The target is the transcription factor Pcc1 from Synchytrium.

Target sequence: MTSNASLPYKAELHIPFPTSRQAHIARTVLQVDKDPRPSESNKELAVLDGNVLHVIYRANSLKLARAAVNGFMDHVILVIQTLESFDDEAAI

Starting nanobody, numbered sequentially along the chain: EVQLVESGGGLVQPGGSLRLSCAASGRSTSGLSVGWFRQAPGQEREFVALIFWVGGVTDYSDSAKGRFTISRDNAKNTVYLQMNSLKPEDTGVYFCAATDVSNPREKYWGQGTQVTVSS

All structures and binding changes described here were predicted computationally, and none was measured.

The first step was Asp100→Pro, at a CDR3 position with no steady target contact. Predicted affinity was essentially unchanged, so the starting design remained the current lead. The proline made no lasting contact either. Nearby, the binder's Pro104 gained contacts with target Thr82 and Ser85, while its Val101 lost target Leu78.

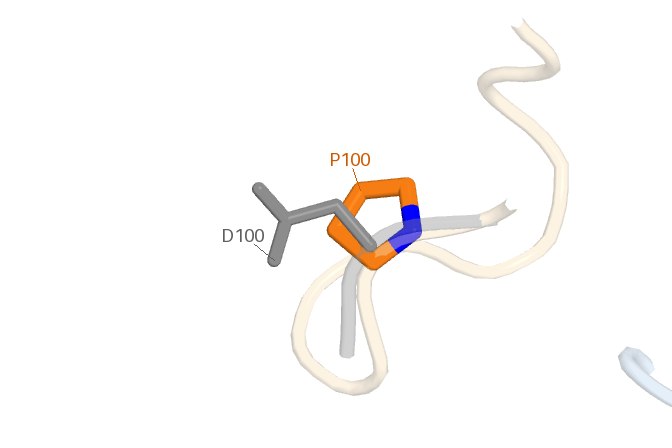
Asp100→Pro, with the old side chain gray and the new one orange; target residues, blue in these close-ups, are too distant to appear. Throughout, dashed lines are the polar contacts of just the one model drawn; the text follows the consensus of the predictions, so the two can differ.

Asp59→Ser changed a CDR2 residue that formed a salt bridge with target Arg21 and packed against target Ile25. The modelled interaction got weaker. Serine hydrogen-bonded to Arg21 but no longer reached Ile25, so it may have been too small to cover that hydrophobic side chain.

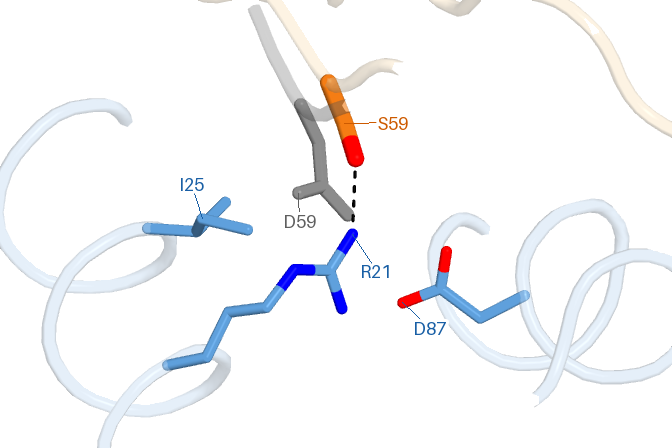
Asp59→Ser beside target Arg21, Ile25 and Asp87.

Leu50+Gly55 in CDR2 were mutated next, as Leu50→Met + Gly55→Leu. Leu50 had rested on target Phe86, and Gly55 had grazed target Val32. The pair scored below the current lead. Methionine kept the Phe86 contact, while the new leucine found no steady partner. Either mutation could have been responsible.

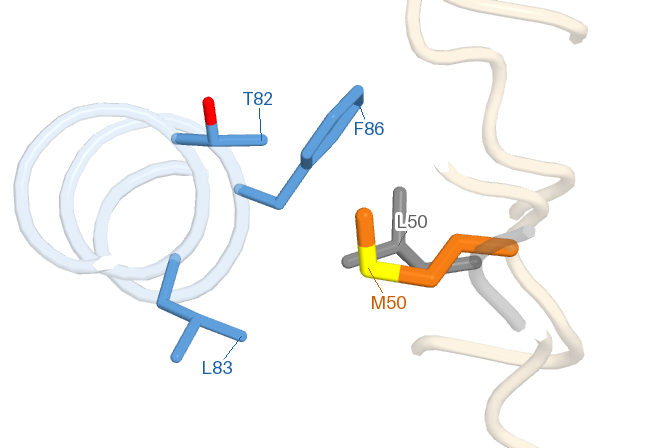
Leu50→Met with target Thr82, Leu83 and Phe86.

Val57→Met replaced a CDR2 side chain lying against Thr28 and Val29 on a target helix. Predicted affinity decreased sharply. Methionine kept those partners and added target Ile25, so the contacts alone did not explain the drop. A compact, branched side chain may fit here better than a long, flexible one.

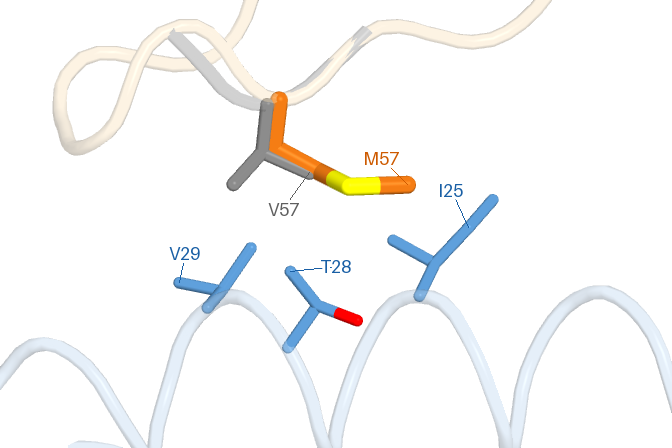
Val57→Met against target Ile25, Thr28 and Val29.

Then came Ser33→Arg + Lys107→Thr. Ser33 in CDR1 lightly touched target Thr82 and Phe86. Lys107 in CDR3 lay along target Ser85 and Glu89, hydrogen-bonding to the former's backbone and forming a salt bridge with the latter. Predicted affinity was far lower, and the nanobody could not be placed reliably. Crowding by arginine and loss of the lysine's bonds were both plausible causes.

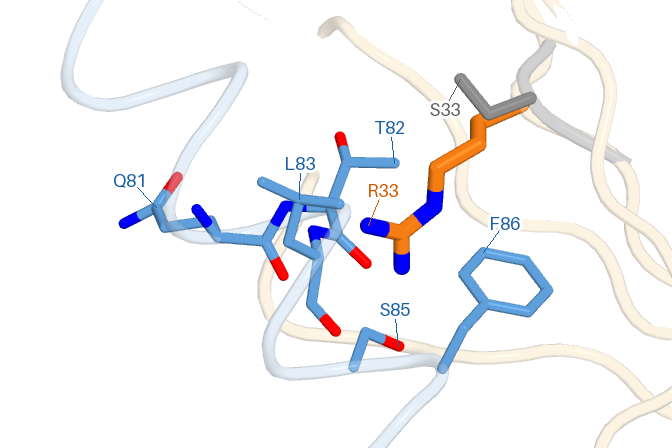
Ser33→Arg laid onto the earlier design's pose, near target Gln81, Thr82, Leu83, Ser85 and Phe86.

Thr29→Val altered a CDR1 residue that had no stable contact with the target. This variant scored above the starting design and became the current lead. The valine did not engage the target either, leaving the gain unexplained by contacts, though an effect on loop shape was possible.

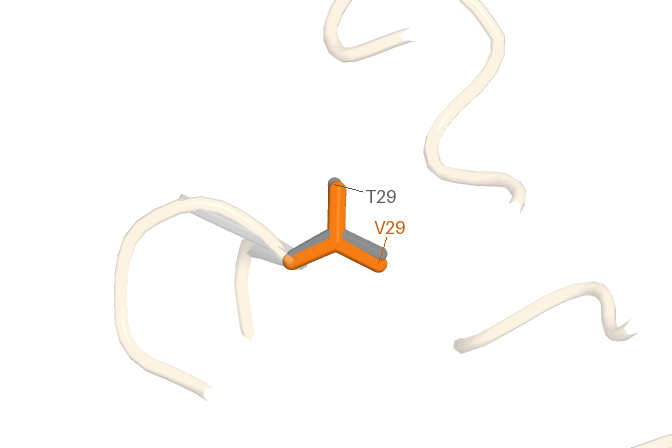
Thr29→Val, with no target residue close enough to draw.

Asp59→Thr returned to the CDR2 aspartate that paired with target Arg21 and touched target Ile25. Predicted affinity increased, and the mutation was carried forward. Threonine gave up the salt bridge but, unlike serine, stayed against Ile25, presumably through its extra methyl group. That suggested packing mattered more here than charge. Elsewhere, binder Ser33 settled on target Phe86 as binder Phe47 left it, and binder Phe37 reached target Glu89 and Ala90.

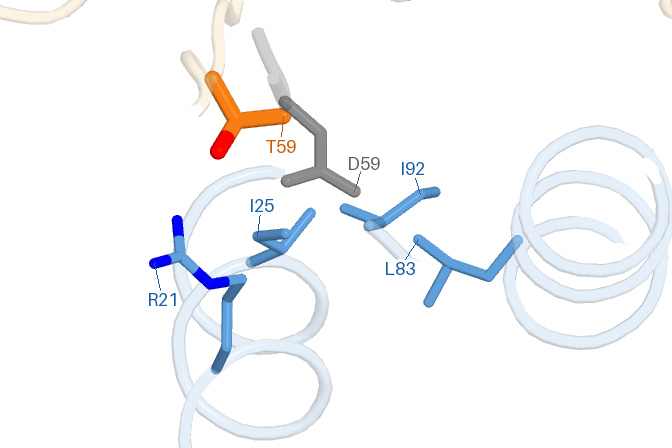
Asp59→Thr with target Arg21, Ile25, Leu83 and Ile92.

Ser33→Trp was tried at the CDR1 serine now resting on target Phe86. The modelled interaction became much weaker. Tryptophan lay against target Val79 and Thr82 instead, and the binder's Phe52 and Trp53 both lost Thr82, although its Pro104 gained it. The large ring probably intruded on space those CDR2 aromatics needed.

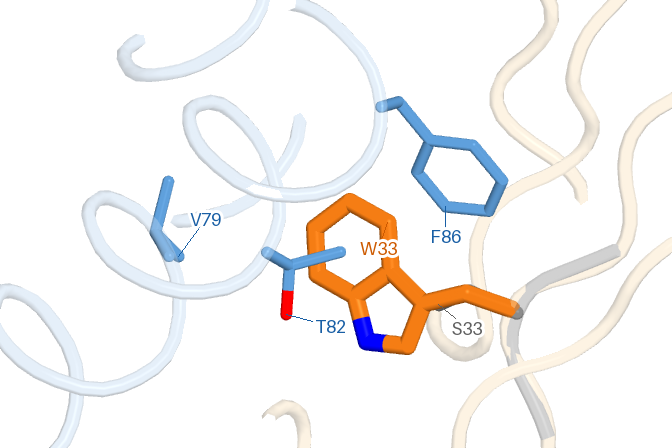
Ser33→Trp among target Val79, Thr82 and Phe86.

Ser28→Thr involved another CDR1 position without a steady target partner. It scored level with the current lead and was not kept. Threonine also stayed clear of the target, as might be expected for a conservative swap outside the interface.

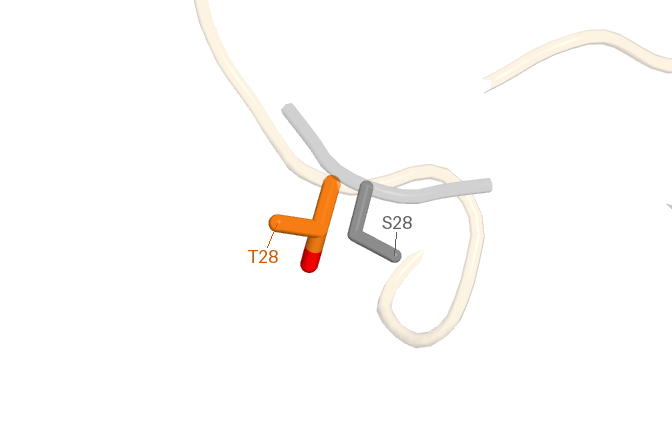
Ser28→Thr, with no target residue within drawing range.

Phe52→Pro replaced the CDR2 ring that packed against target Ile25, Val29, Thr82 and Leu83. Predicted affinity fell steeply, and no trustworthy binding arrangement emerged. Proline likely could not fill this largely hydrophobic patch between helices, and it may also have distorted the binder's backbone.

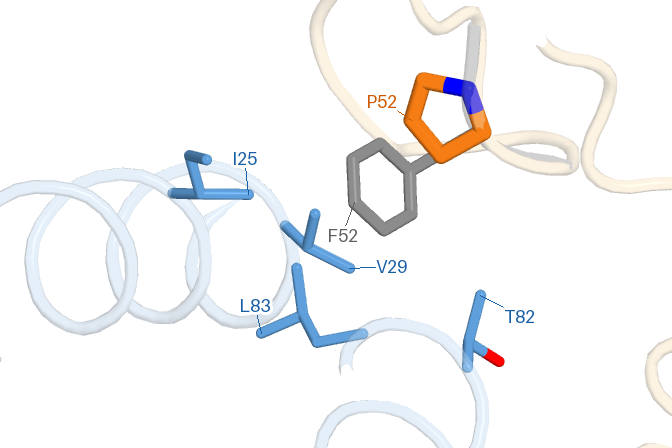
Phe52→Pro overlaid on the earlier design's pose, with target Ile25, Val29, Thr82 and Leu83.

The next step combined Val54→Lys + Asp100→Pro. Val54 in CDR2 touched target Val29 and Val32, whereas Asp100 in CDR3 had no steady partner. Predicted affinity was higher, and both mutations entered the current lead. Lysine still packed on target Val29 and added a salt bridge to target Asp33 and a hydrogen bond to target His75. Binder Phe47 also picked up target Ala90. Pro100 remained out of contact and had been neutral alone in the starting design, so the lysine was the likelier contributor, its hydrocarbon stem covering a nonpolar surface while its charged tip reached polar neighbours.

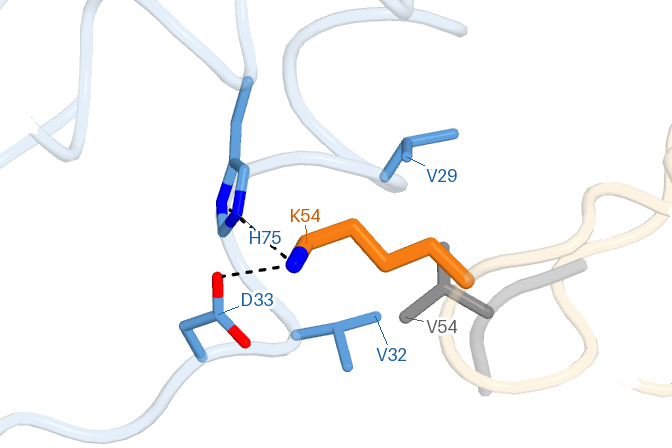
Val54→Lys with target Val29, Val32, Asp33 and His75.

Pro104→Leu + Lys107→Arg were both in CDR3. Pro104 packed on target Leu78, Gln81 and Thr82, with a backbone hydrogen bond to target Ser85, while Lys107 engaged target Ser85 and Glu89. The variant scored far below the current lead. Leucine kept Leu78 and Gln81 but lost Thr82 and the backbone bond. Arginine hydrogen-bonded to Ser85 but lost the Glu89 salt bridge despite its positive charge. Exact geometry seemed important along this helix, though the blame could not be divided between the mutations.

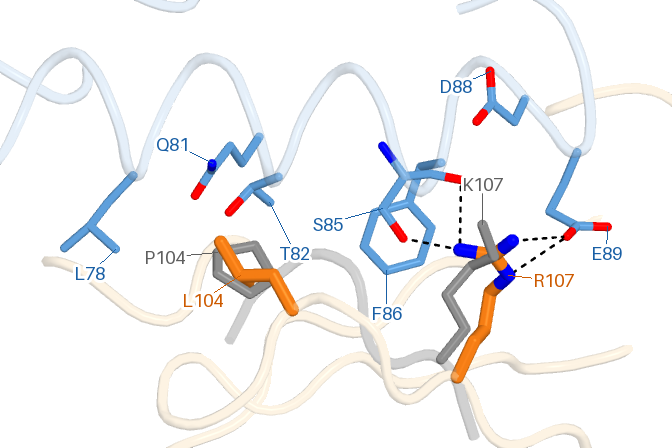
Pro104→Leu + Lys107→Arg along target Leu78, Gln81, Thr82, Ser85, Phe86, Asp88 and Glu89.

Phe52→Gln + Gly55→Asp changed the CDR2 ring on the target's hydrophobic patch and the glycine that brushed target Val32. Predicted affinity was much lower, with no dependable pose for the complex. Losing the ring would fit the earlier proline result, but an aspartate near target Asp33 could also have been unfavorable.

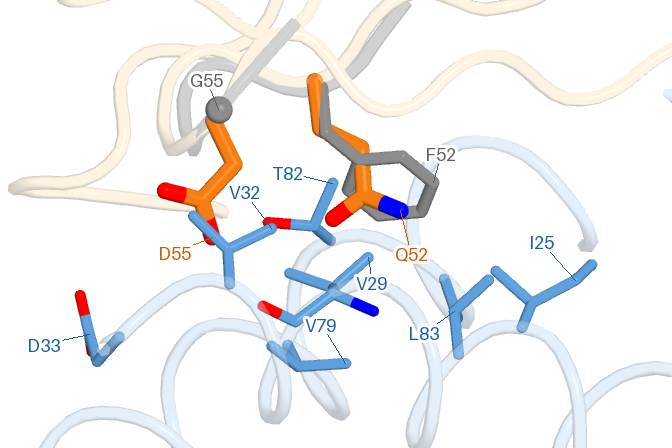
Phe52→Gln + Gly55→Asp laid onto the earlier design's pose, near target Ile25, Val29, Val32, Asp33, Val79, Thr82 and Leu83.

Phe52→Trp again addressed the CDR2 residue covering target Ile25, Val29, Thr82 and Leu83. The modelled interaction was about as strong as before, and phenylalanine stayed. Tryptophan held those contacts and added target Val79. However, binder Phe47 lost target Ala90, binder Val57 lost target Thr28, and binder Asp62 lost a salt bridge to target Arg21. The patch apparently accepted a larger aromatic, with small losses elsewhere offsetting any benefit.

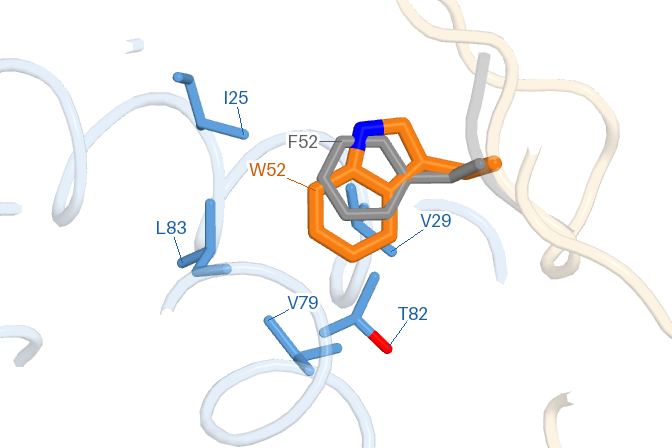
Phe52→Trp against target Ile25, Val29, Val79, Thr82 and Leu83.

Gly55→Pro was a single mutation of the CDR2 glycine at the edge of target Val32. Predicted affinity decreased. Proline made no steady contact, and binder Val57 slipped off target Thr28. The loop may need glycine's backbone freedom, which would also fit the paired mutations that put leucine or aspartate here.

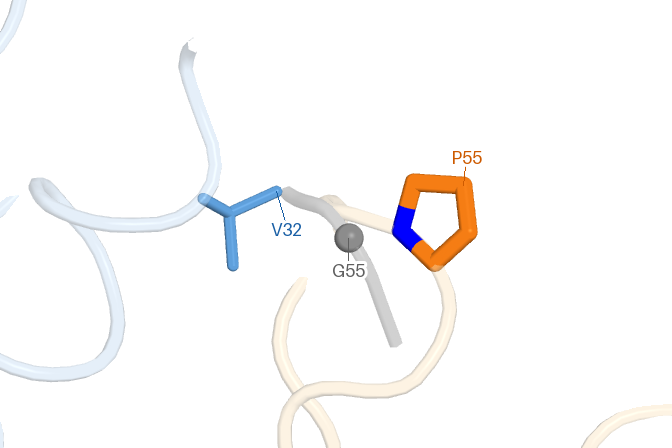
Gly55→Pro near target Val32.

Arg105→Leu replaced a CDR3 residue that formed a salt bridge with target Glu84. Predicted affinity hardly moved, and the current lead was retained. Leucine leaned on target Gln81 instead, so the new packing may have compensated, or the salt bridge may have contributed little.

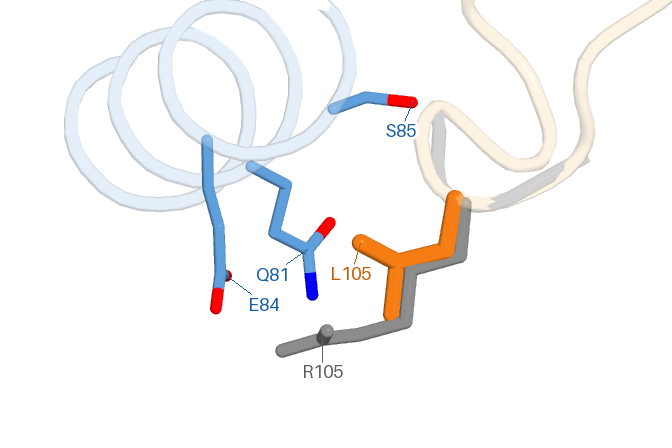
Arg105→Leu with target Gln81, Glu84 and Ser85.

Ser33→Lys + Ala98→Arg changed small residues beside target Phe86, with Ser33 in CDR1 packing on it and Ala98 in CDR3 only just reaching it. The modelled interaction got far weaker, and the nanobody's placement became uncertain. Long, charged side chains probably suited this tight, nonpolar spot poorly, although their separate effects were unknown.

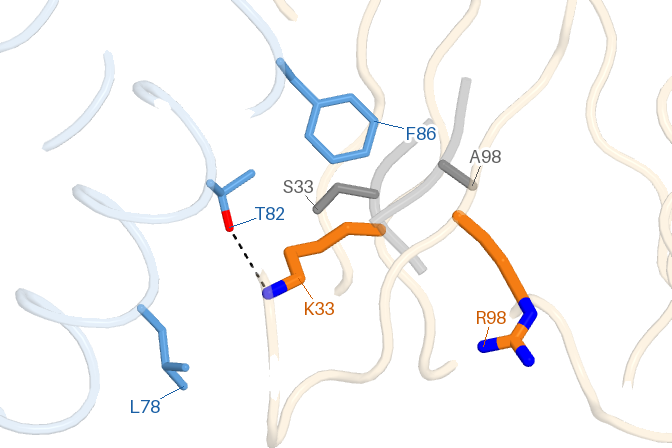
Ser33→Lys + Ala98→Arg near target Leu78, Thr82 and Phe86.

The best design overall carried Thr29→Val + Val54→Lys + Asp59→Thr + Asp100→Pro. Its predicted affinity was far higher than the starting nanobody's, and its interface was modelled with confidence.

Final sequence: EVQLVESGGGLVQPGGSLRLSCAASGRSVSGLSVGWFRQAPGQEREFVALIFWKGGVTTYSDSAKGRFTISRDNAKNTVYLQMNSLKPEDTGVYFCAATPVSNPREKYWGQGTQVTVSS

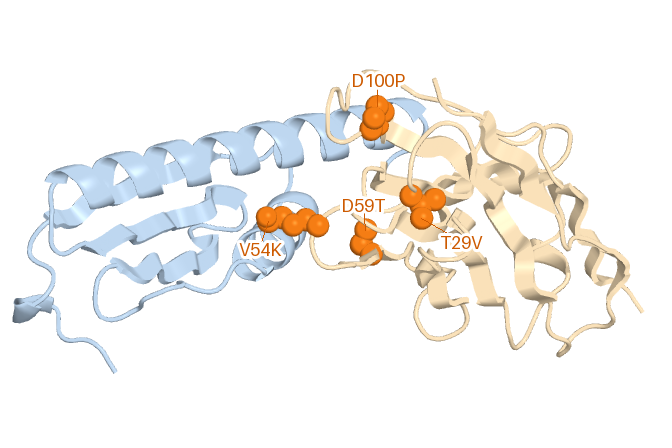
The final complex, with the target pale blue, the binder pale orange and side chains that differ from the start as orange spheres.

The predictions favored a binder that covered the target's hydrophobic helical face closely. Binder position 52 needed an aromatic ring over target Ile25, Val29, Thr82 and Leu83, with Trp53 beside it on target Leu78, Val79 and Thr82. Compact, branched side chains suited binder positions 57 and 59, and a small serine suited position 33, which joined binder Phe37, Leu50 and Thr99 around target Phe86.

Around that core, the favored design had binder Lys54 reaching target Asp33 and His75, Pro104 against the helix bearing target Thr82, and Lys107 engaging target Ser85 and Glu89, although these were only tested in paired mutations. Salt bridges from binder positions 59 and 105 were replaceable when the new residue packed against the target. The predictions argued against bulky or charged residues at binder position 33, a long side chain at 57, serine at 59, and giving up either the ring at 52 or the glycine at 55.